Student: The target is a colicin E3/pyocin S6 family cytotoxin from Bacillota, possibly just one domain of it: MRIFNVQKQESVVWKSFDSVRGTDRKSAGFGRDKRYYEWDHTHNDIEVYDNKGRHLGSMNPETGEMYKSKVEGRKIDI

The starting nanobody is: EVQLVESGGGVVQPGGSLRLSCVASRIGYVLSAMAWYRQTPGNQRDWLATIVKNGSTAYADSVKGRFTVSRDNAKNTVYLQMNSLRPEDTALYYCRDIHIFYWGQGTLVTVSS

In silico complex, binder last:
Amino acid sequence: MRIFNVQKQESVVWKSFDSVRGTDRKSAGFGRDKRYYEWDHTHNDIEVYDNKGRHLGSMNPETGEMYKSKVEGRKIDI
Amino acid sequence: EVQLVESGGGVVQPGGSLRLSCVASRIGYVLSAMAWYRQTPGNQRDWLATIVKNGSTAYADSVKGRFTVSRDNAKNTVYLQMNSLRPEDTALYYCRDIHIFYWGQGTLVTVSS
């Protein structure tokens, strides 16, 4: 179920991130401050991960605000 | 660790204007997607505006038409131009790089006669 109404293609925030070739993932920053972002089609929000792929929480795609806490142990492969 | 430094706050009459500035404390840190917030005592921070690297913007309904976010990439600075100020705009104002999850000290804006 969607939490936000903005579509992926309309999100100024989502469009500001750098594409990760061969994936639906995006990134921003570098080094220890690098972050990875994945669009959550179920909730229409952005999942945020740190430079090691550990979940940091969920982001409002209209504003860039973190609005939901991290899920402990959730990771993605970097 | 990068800190953002807000400035330009002060005391102003209703109907007046102020321009806030936001710079990074670390030399060489390039501002990315930046957002402005404000906070009154006892309340959560309210999002006001976002500006991304290419200059595209988004605004909260409460400030549309009165506030303008802008950036000067040559000076590595983001601004919030606040016009037609009202007493309810009195708050501590913050800028944030959306990639950074901590807050600076803010700059105080007081609108009173």

Tutor: All the structures and binding outcomes here come from computational prediction, not from measurement.

Student: The first trial makes Arg26→Lys, Ala33→His and His99→Trp in the nanobody, numbering sequentially along each chain. In CDR1, Arg26 has no steady contact and Ala33 grazes target Ser16. In CDR3, His99 rests against target Phe17, Ala28 and Tyr37, hydrogen-bonding to the last. What happens?

Tutor: The variant is predicted to bind worse, with no reliable placement on the target. The larger rings may crowd the interface, but the three mutations can't be judged separately.

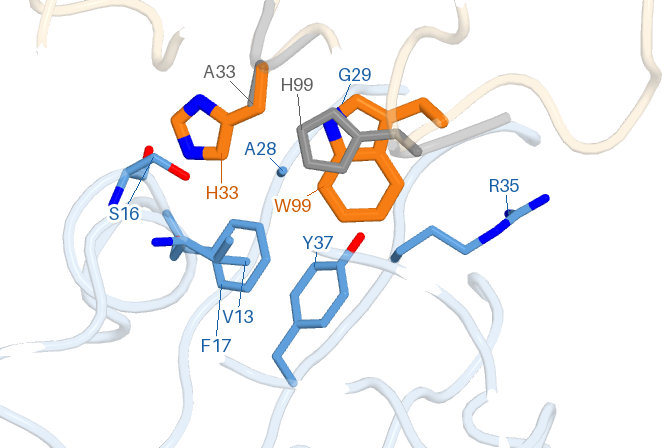
His99→Trp and Ala33→His, laid onto the earlier pose near target Ser16, Phe17, Ala28 and Tyr37, with old side chains gray, new ones orange and target residues blue. Here and below, any dashes link polar atoms that lie close in one sampled model; only those that persist from model to model count as bonds in the text.

Student: What about Val52→His, Ser56→Met and His99→Lys? In CDR2, Val52 contacts target Val12 and Ser16, and Ser56 contacts Val12.

Tutor: Predicted binding is worse, and the binding mode is uncertain. Three contacting side chains change at once, so the cause is unclear.

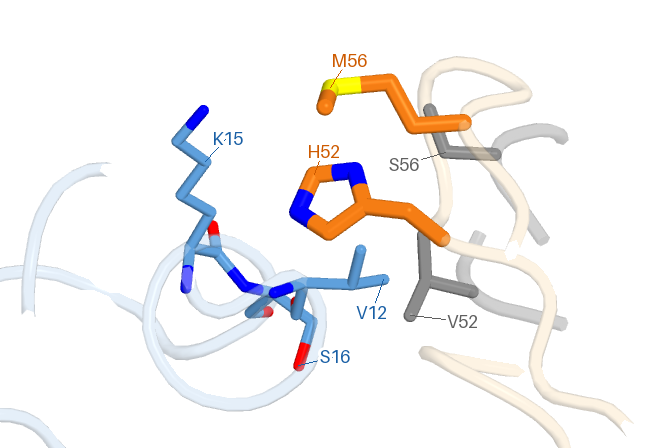
Val52→His and Ser56→Met with target Val12, Lys15 and Ser16.

Student: The next trial is Thr50→Tyr alone. This CDR2 threonine hydrogen-bonds to the backbone of target Thr63.

Tutor: It is expected to bind worse, again without a dependable pose. Tyrosine keeps a hydroxyl but holds it much farther out, on a ring that may not fit here. The starting design remains the baseline.

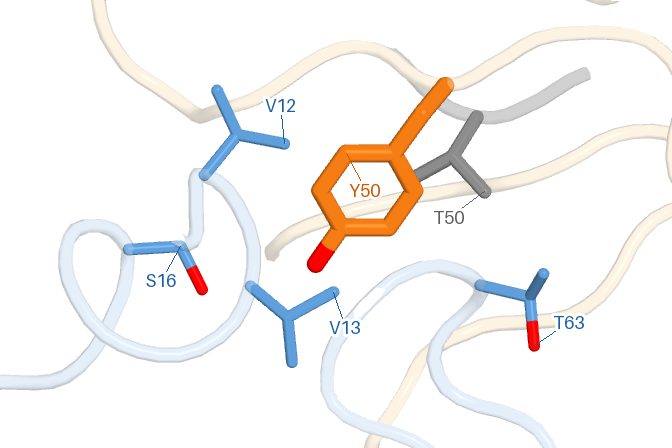
Thr50→Tyr with target Val12, Val13, Ser16 and Thr63.

Student: And Val52→Phe with Ala58→Thr? Val52 lies against target Val12 and Ser16, while Ala58, also in CDR2, just brushes target Glu62.

Tutor: Predicted binding is about the same, so the baseline stays. Phe52 contacts target Val12 and Val13, and Thr58 only skims Glu62 and Thr63. The ring seems to be accommodated, exchanging one contact for another.

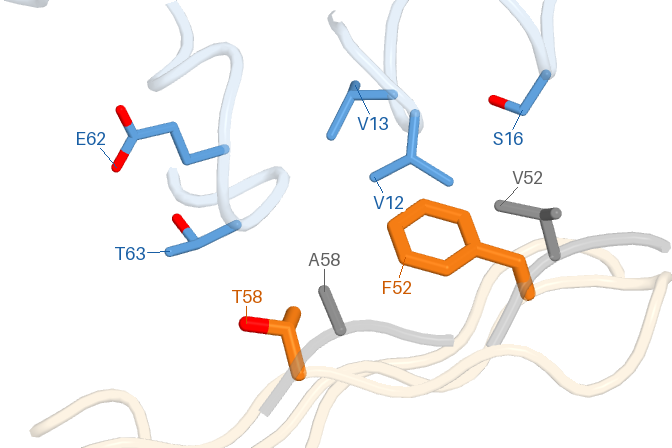
Val52→Phe and Ala58→Thr with target Val12, Val13, Ser16, Glu62 and Thr63.

Student: Suppose we pair Val52→Ile with Ser56→Glu. Both old residues touch target Val12, and Val52 also touches Ser16.

Tutor: That pair is predicted to bind far better and becomes the baseline. Ile52 covers Val12, Lys15 and Ser16 on the target's helix, while Glu56 lies against Val12 and Lys15 and forms a salt bridge with the lysine. Extra nonpolar surface beside a charge pair plausibly explains the gain, though neither mutation is isolated.

Elsewhere, binder Tyr37 gains a hydrogen bond to the target's Thr63 backbone as Thr50 loses its own. Ala58 now meets target Val12, Ile98 meets target Val13, and His99 leaves target Tyr37.

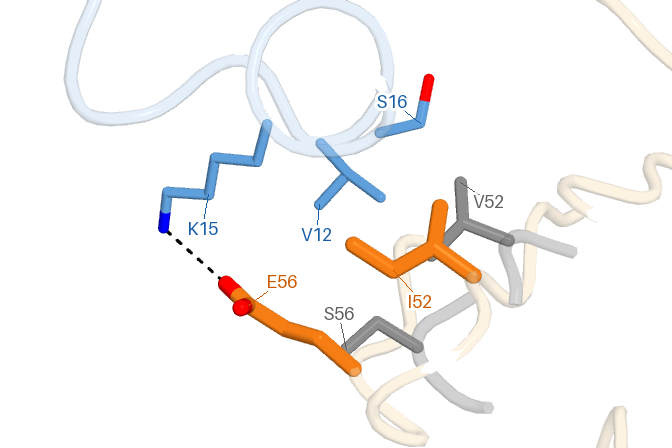
Val52→Ile and Ser56→Glu with target Val12, Lys15 and Ser16.

Student: What does Ile52→Met do to that position against target Val12, Lys15 and Ser16?

Tutor: The model has it binding far worse, with no trustworthy pose. Hydrophobicity alone is evidently not enough. Perhaps flexible methionine presents a less well-defined surface to the helix than isoleucine does.

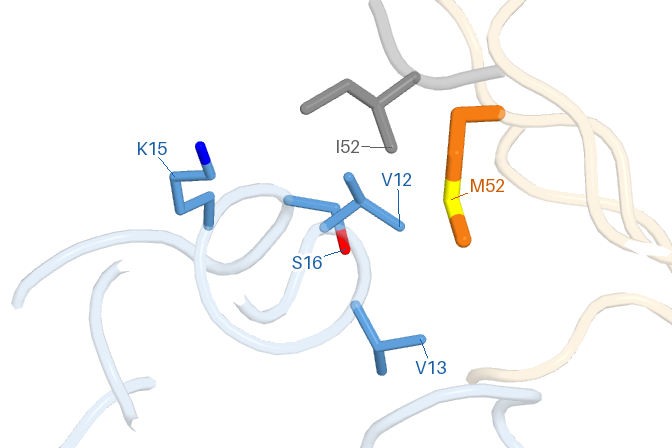
Ile52→Met with target Val12, Val13, Lys15 and Ser16.

Student: Then Phe101→Ile, in CDR3, where the ring leans on target Met66?

Tutor: Computed binding is essentially unchanged, and the baseline stands. Ile101 makes no lasting contact, which suggests the Met66 contact contributes little.

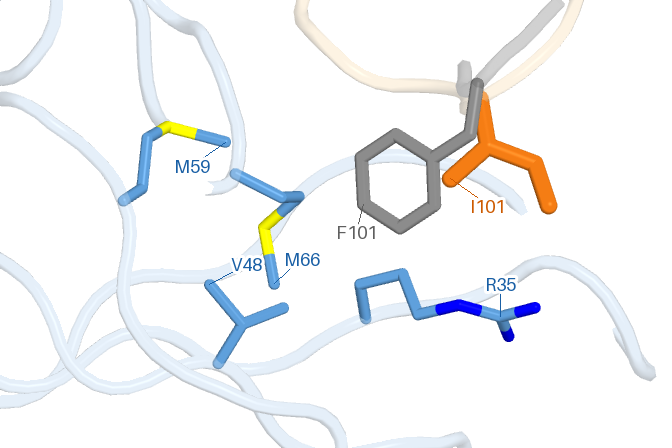
Phe101→Ile with target Arg35, Val48, Met59 and Met66.

Student: This trial combines His99→Arg and Ile100→Thr. His99 now contacts target Ser16, Phe17 and Ala28 and hydrogen-bonds to Ser16. Its neighbor Ile100 has no steady contact.

Tutor: Together they are predicted to bind worse. Arg99 retains only Ala28, and Thr100 stays off the target. Losing Ser16 and Phe17 may be the cost in this particular variant.

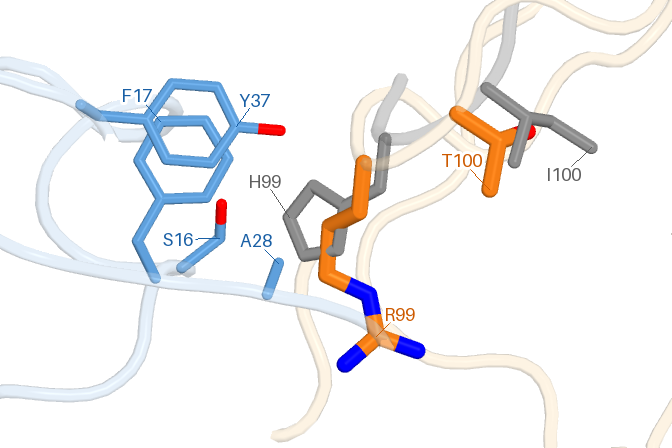
His99→Arg and Ile100→Thr with target Ser16, Phe17, Ala28 and Tyr37.

Student: How about Ala58→His? The alanine sits against target Val12.

Tutor: The prediction is for worse binding. His58 keeps Val12 and adds packing and a hydrogen bond with target Glu62, so the contacts don't explain the decline. An added hydrogen bond needn't improve a design.

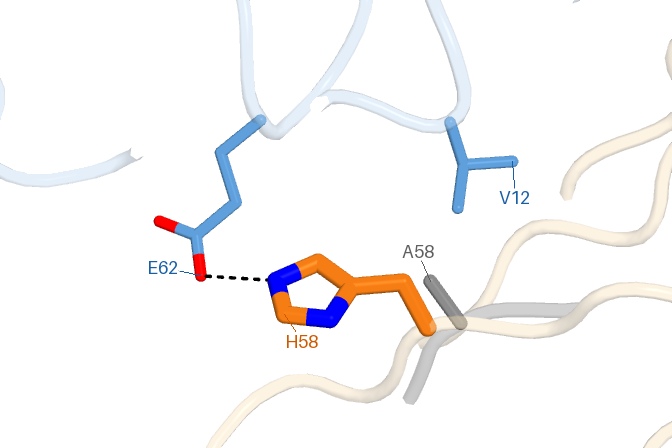
Ala58→His with target Val12 and Glu62.

Student: Now Glu56→Gln, Ala58→Val and Ile98→Asp. Glu56 touches target Val12 and pairs with Lys15, Ala58 touches Val12, and Ile98, in CDR3, touches Val13.

Tutor: This variant is expected to bind far worse, and its position on the target is unresolved. Glutamine cannot make the salt bridge, and aspartate brings a charge to a nonpolar contact. Either could hurt, as could the larger residue at 58.

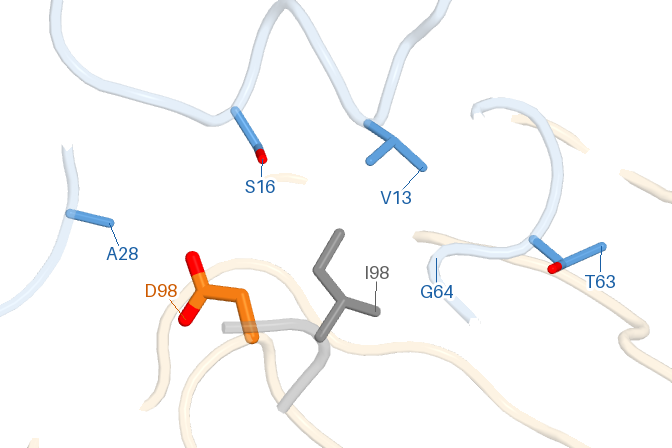
Ile98→Asp, laid onto the earlier pose near target Val13, Ser16, Thr63 and Gly64.

Student: What if the mutations are Ile52→Leu, Ile98→Tyr and Phe101→Leu? Ile52 covers target Val12, Lys15 and Ser16, Ile98 meets Val13, and Phe101 meets Met66.

Tutor: Modelled binding is far worse. The pose shifts, leaving Leu52 with only Ser16. Tyr98 spreads over target Val13, Ser16, Phe17 and Gly64, and Leu101 keeps Met66. Binder Tyr37 and Trp47 change partners, and Glu56 loses its salt bridge. The tyrosine may push the nanobody out of register, though it isn't tested alone.

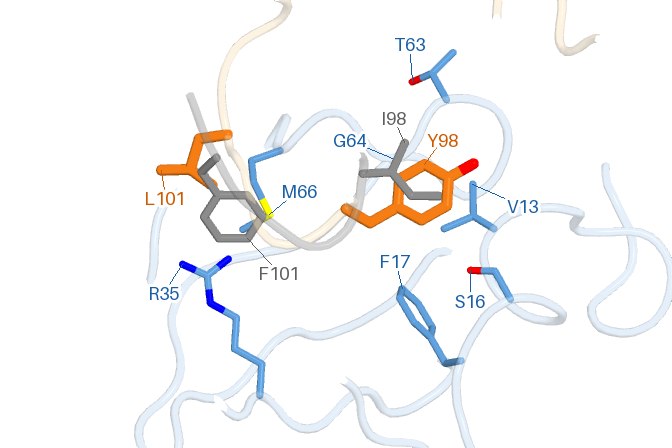
Ile98→Tyr and Phe101→Leu with target Val13, Ser16, Phe17, Gly64 and Met66.

Student: And Arg96→Lys? This CDR3 arginine hydrogen-bonds to the backbone of target Gly64.

Tutor: There is no real change in predicted binding, so the baseline is kept. Lys96 preserves the charge but has no steady contact, so that hydrogen bond appears dispensable here.

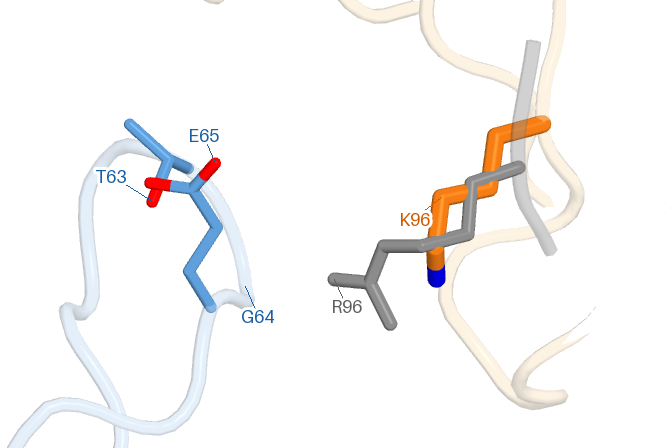
Arg96→Lys with target Thr63, Gly64 and Glu65.

Student: Next come Met34→Ile, His99→Arg and Phe101→Asp. Met34, in CDR1, has no steady contact. His99 engages target Ser16, Phe17 and Ala28, and Phe101 rests on Met66.

Tutor: The trio is predicted to bind better and is the new baseline. Arg99 keeps all three partners, hydrogen-bonds to the Ser16 backbone and forms a salt bridge with target Asp18. Arginine's long chain can pack while its charged tip reaches the carboxylate. Neither Ile34 nor Asp101 holds a contact, but the earlier Arg99 variant lacked this bridge, so they may help indirectly by shaping the loop.

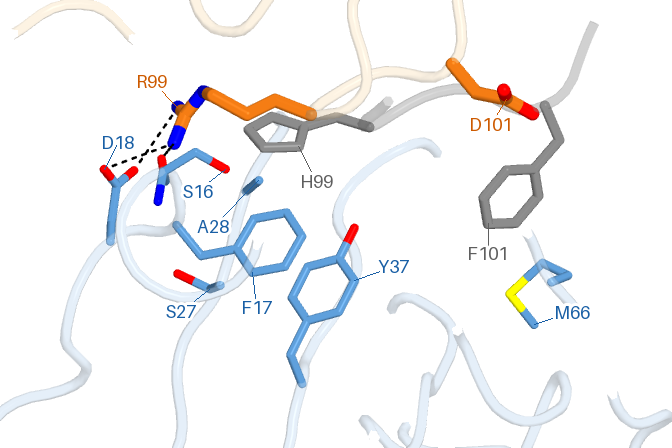
His99→Arg and Phe101→Asp with target Ser16, Phe17, Asp18, Ala28 and Met66.

Student: What about Thr50→Ser with Ala58→Pro? Both old residues now rest on target Val12.

Tutor: Binding comes out far worse in the prediction. Both positions lose the valine, although Glu56 picks it up and the Arg99 backbone gains a hydrogen bond to target Tyr37. Serine lacks threonine's methyl group and proline constrains the backbone, so either might undo the fit.

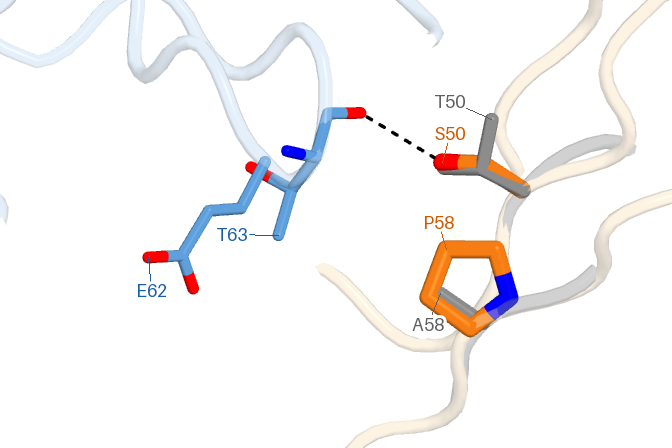
Ala58→Pro and Thr50→Ser near target Glu62 and Thr63, with the old binder laid onto the new pose.

Student: Take Arg96→Tyr and Ile98→Trp. Arg96 bonds to the target's Gly64 backbone, and Ile98 contacts its Val13.

Tutor: They are predicted to bind far worse. Tyr96 merely grazes target Gly64 and Glu65. Trp98 contacts Val13, Ser16, Phe17 and Gly64 and hydrogen-bonds to Ser16, but binder Ala58 loses target Val12. As with Tyr98, a large ring may gain local contacts at the expense of CDR2's fit, though Tyr96 could share the blame.

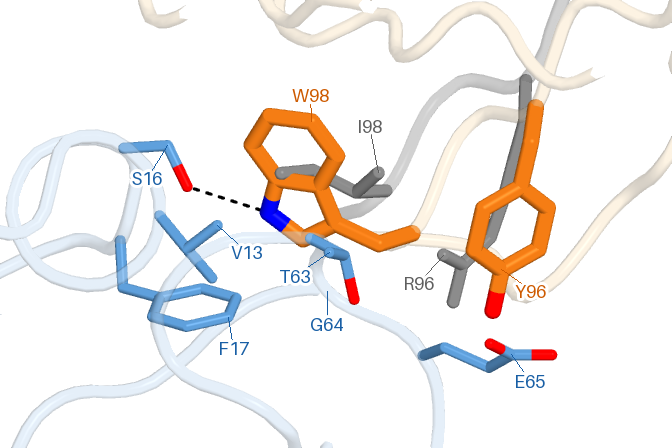
Ile98→Trp and Arg96→Tyr with target Val13, Ser16, Phe17, Gly64 and Glu65.

Student: How do Ala33→Ser and Arg99→Phe fare? Ala33 brushes target Ser16, while Arg99 engages Ser16, Phe17 and Ala28 and pairs with Asp18.

Tutor: Expected binding is far worse. Ser33 still only brushes Ser16, and Phe99 settles on target Val13, Phe17 and Met59. Binder Tyr37 trades its Thr63 hydrogen bond for one to target Glu65, Glu56 stops packing against target Lys15, and Arg96 releases target Gly64. The likeliest cause is that phenylalanine can supply neither of arginine's polar links.

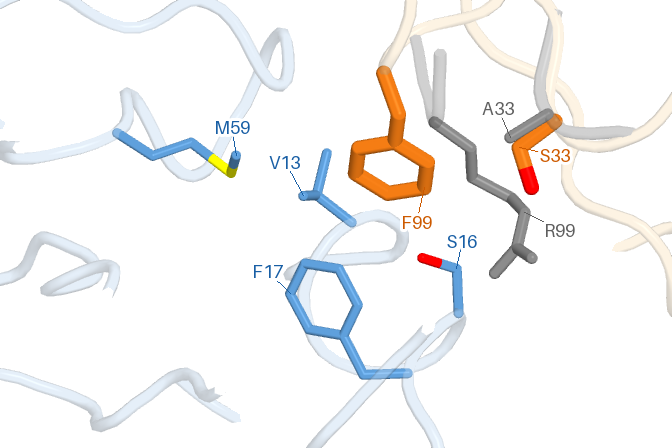
Arg99→Phe and Ala33→Ser near target Val13, Ser16, Phe17 and Met59, with the old binder laid onto the new pose.

Student: Here we have Ile52→Leu, Thr57→Leu and Ile98→Thr. Ile52 covers target Val12, Lys15 and Ser16, Thr57 in CDR2 skims Val12, and Ile98 contacts Val13.

Tutor: This set is predicted to bind worse. Leu52 keeps all three partners and Leu57 still skims Val12, but Thr98 leaves Val13 and only grazes Ser16 and Phe17. That lost nonpolar contact is a plausible, unisolated cause.

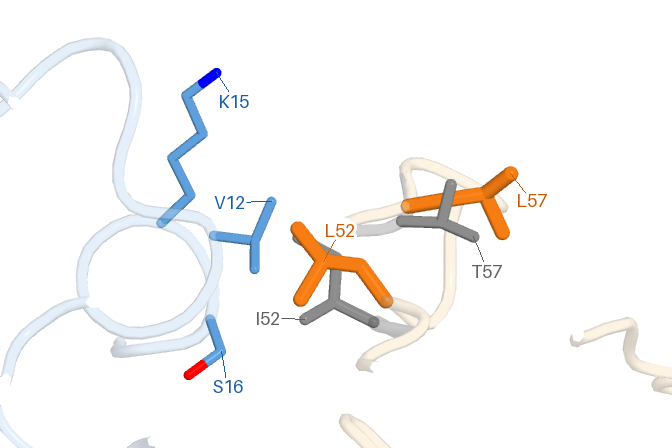
Ile52→Leu and Thr57→Leu with target Val12, Lys15 and Ser16.

Student: And Ile100→Thr by itself? The isoleucine now lightly touches target Gly29.

Tutor: It is predicted to bind better and becomes the baseline. Thr100 has no steady contact, so the interface offers no direct explanation; a polar residue may simply suit this spot. The same mutation accompanied Arg99 in a variant that fared worse before Ile34 and Asp101 were present, so context seems to matter.

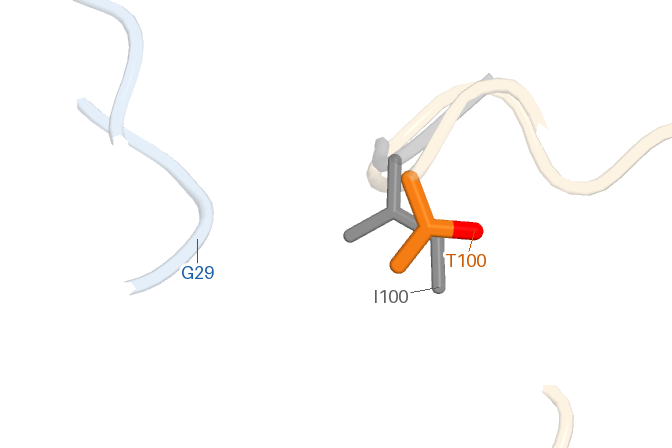
Ile100→Thr with target Gly29.

Student: What does Thr57→Ile do, given that the threonine only skims target Val12?

Tutor: Predicted binding stays about level, and the baseline is retained. Ile57 skims Val12 just as lightly, probably too far out for added hydrophobicity to count.

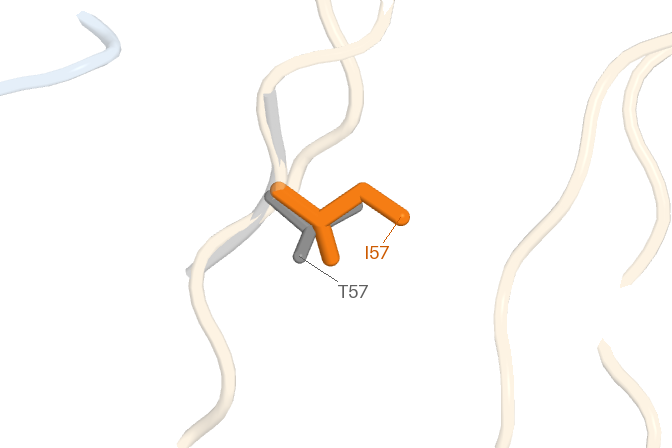
Thr57→Ile, with no target residue close enough to be drawn.

Student: Which design is best overall?

Tutor: The one carrying Met34→Ile, Val52→Ile, Ser56→Glu, His99→Arg, Ile100→Thr and Phe101→Asp. It is predicted to bind far better than the start, with a confidently modelled interface: EVQLVESGGGVVQPGGSLRLSCVASRIGYVLSAIAWYRQTPGNQRDWLATIIKNGETAYADSVKGRFTVSRDNAKNTVYLQMNSLRPEDTALYYCRDIRTDYWGQGTLVTVSS

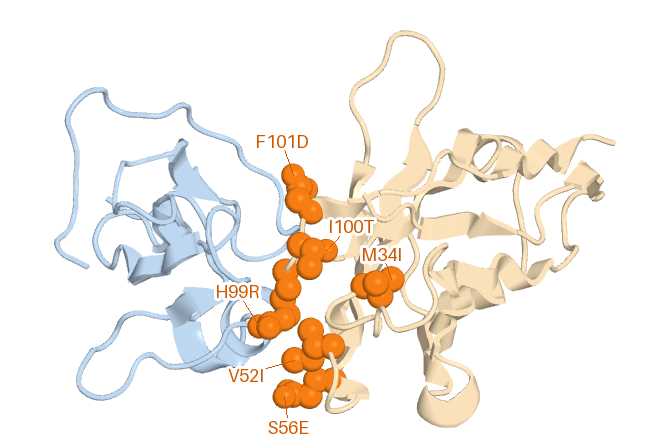
The whole final complex, with the target pale blue, the binder pale orange and side chains that differ from the start as orange spheres.

Student: So what does this target want from a binder?

Tutor: The predictions favor close packing on its helix, flanked by two salt bridges. Binder Thr50, Ile52 and Ala58 gather around target Val12, while Ile98 covers Val13 and Phe17. An acidic residue at binder position 56 pairs with target Lys15. Arginine at 99, in a suitable loop context, reaches target Asp18 while contacting Ser16, Phe17 and Ala28.

Framework Tyr37 and Trp47, untested here, hold the target's loop from Glu62 to Glu65 together with Arg96, which can also be lysine. Binder positions 57 and 101 look tolerant, and threonine is favored at 100 in the final background.

The predictions argue against Tyr50, Met52 and His58, each tested alone. From combined mutations, they also caution against large rings or polar residues at 98, and against giving up either salt bridge.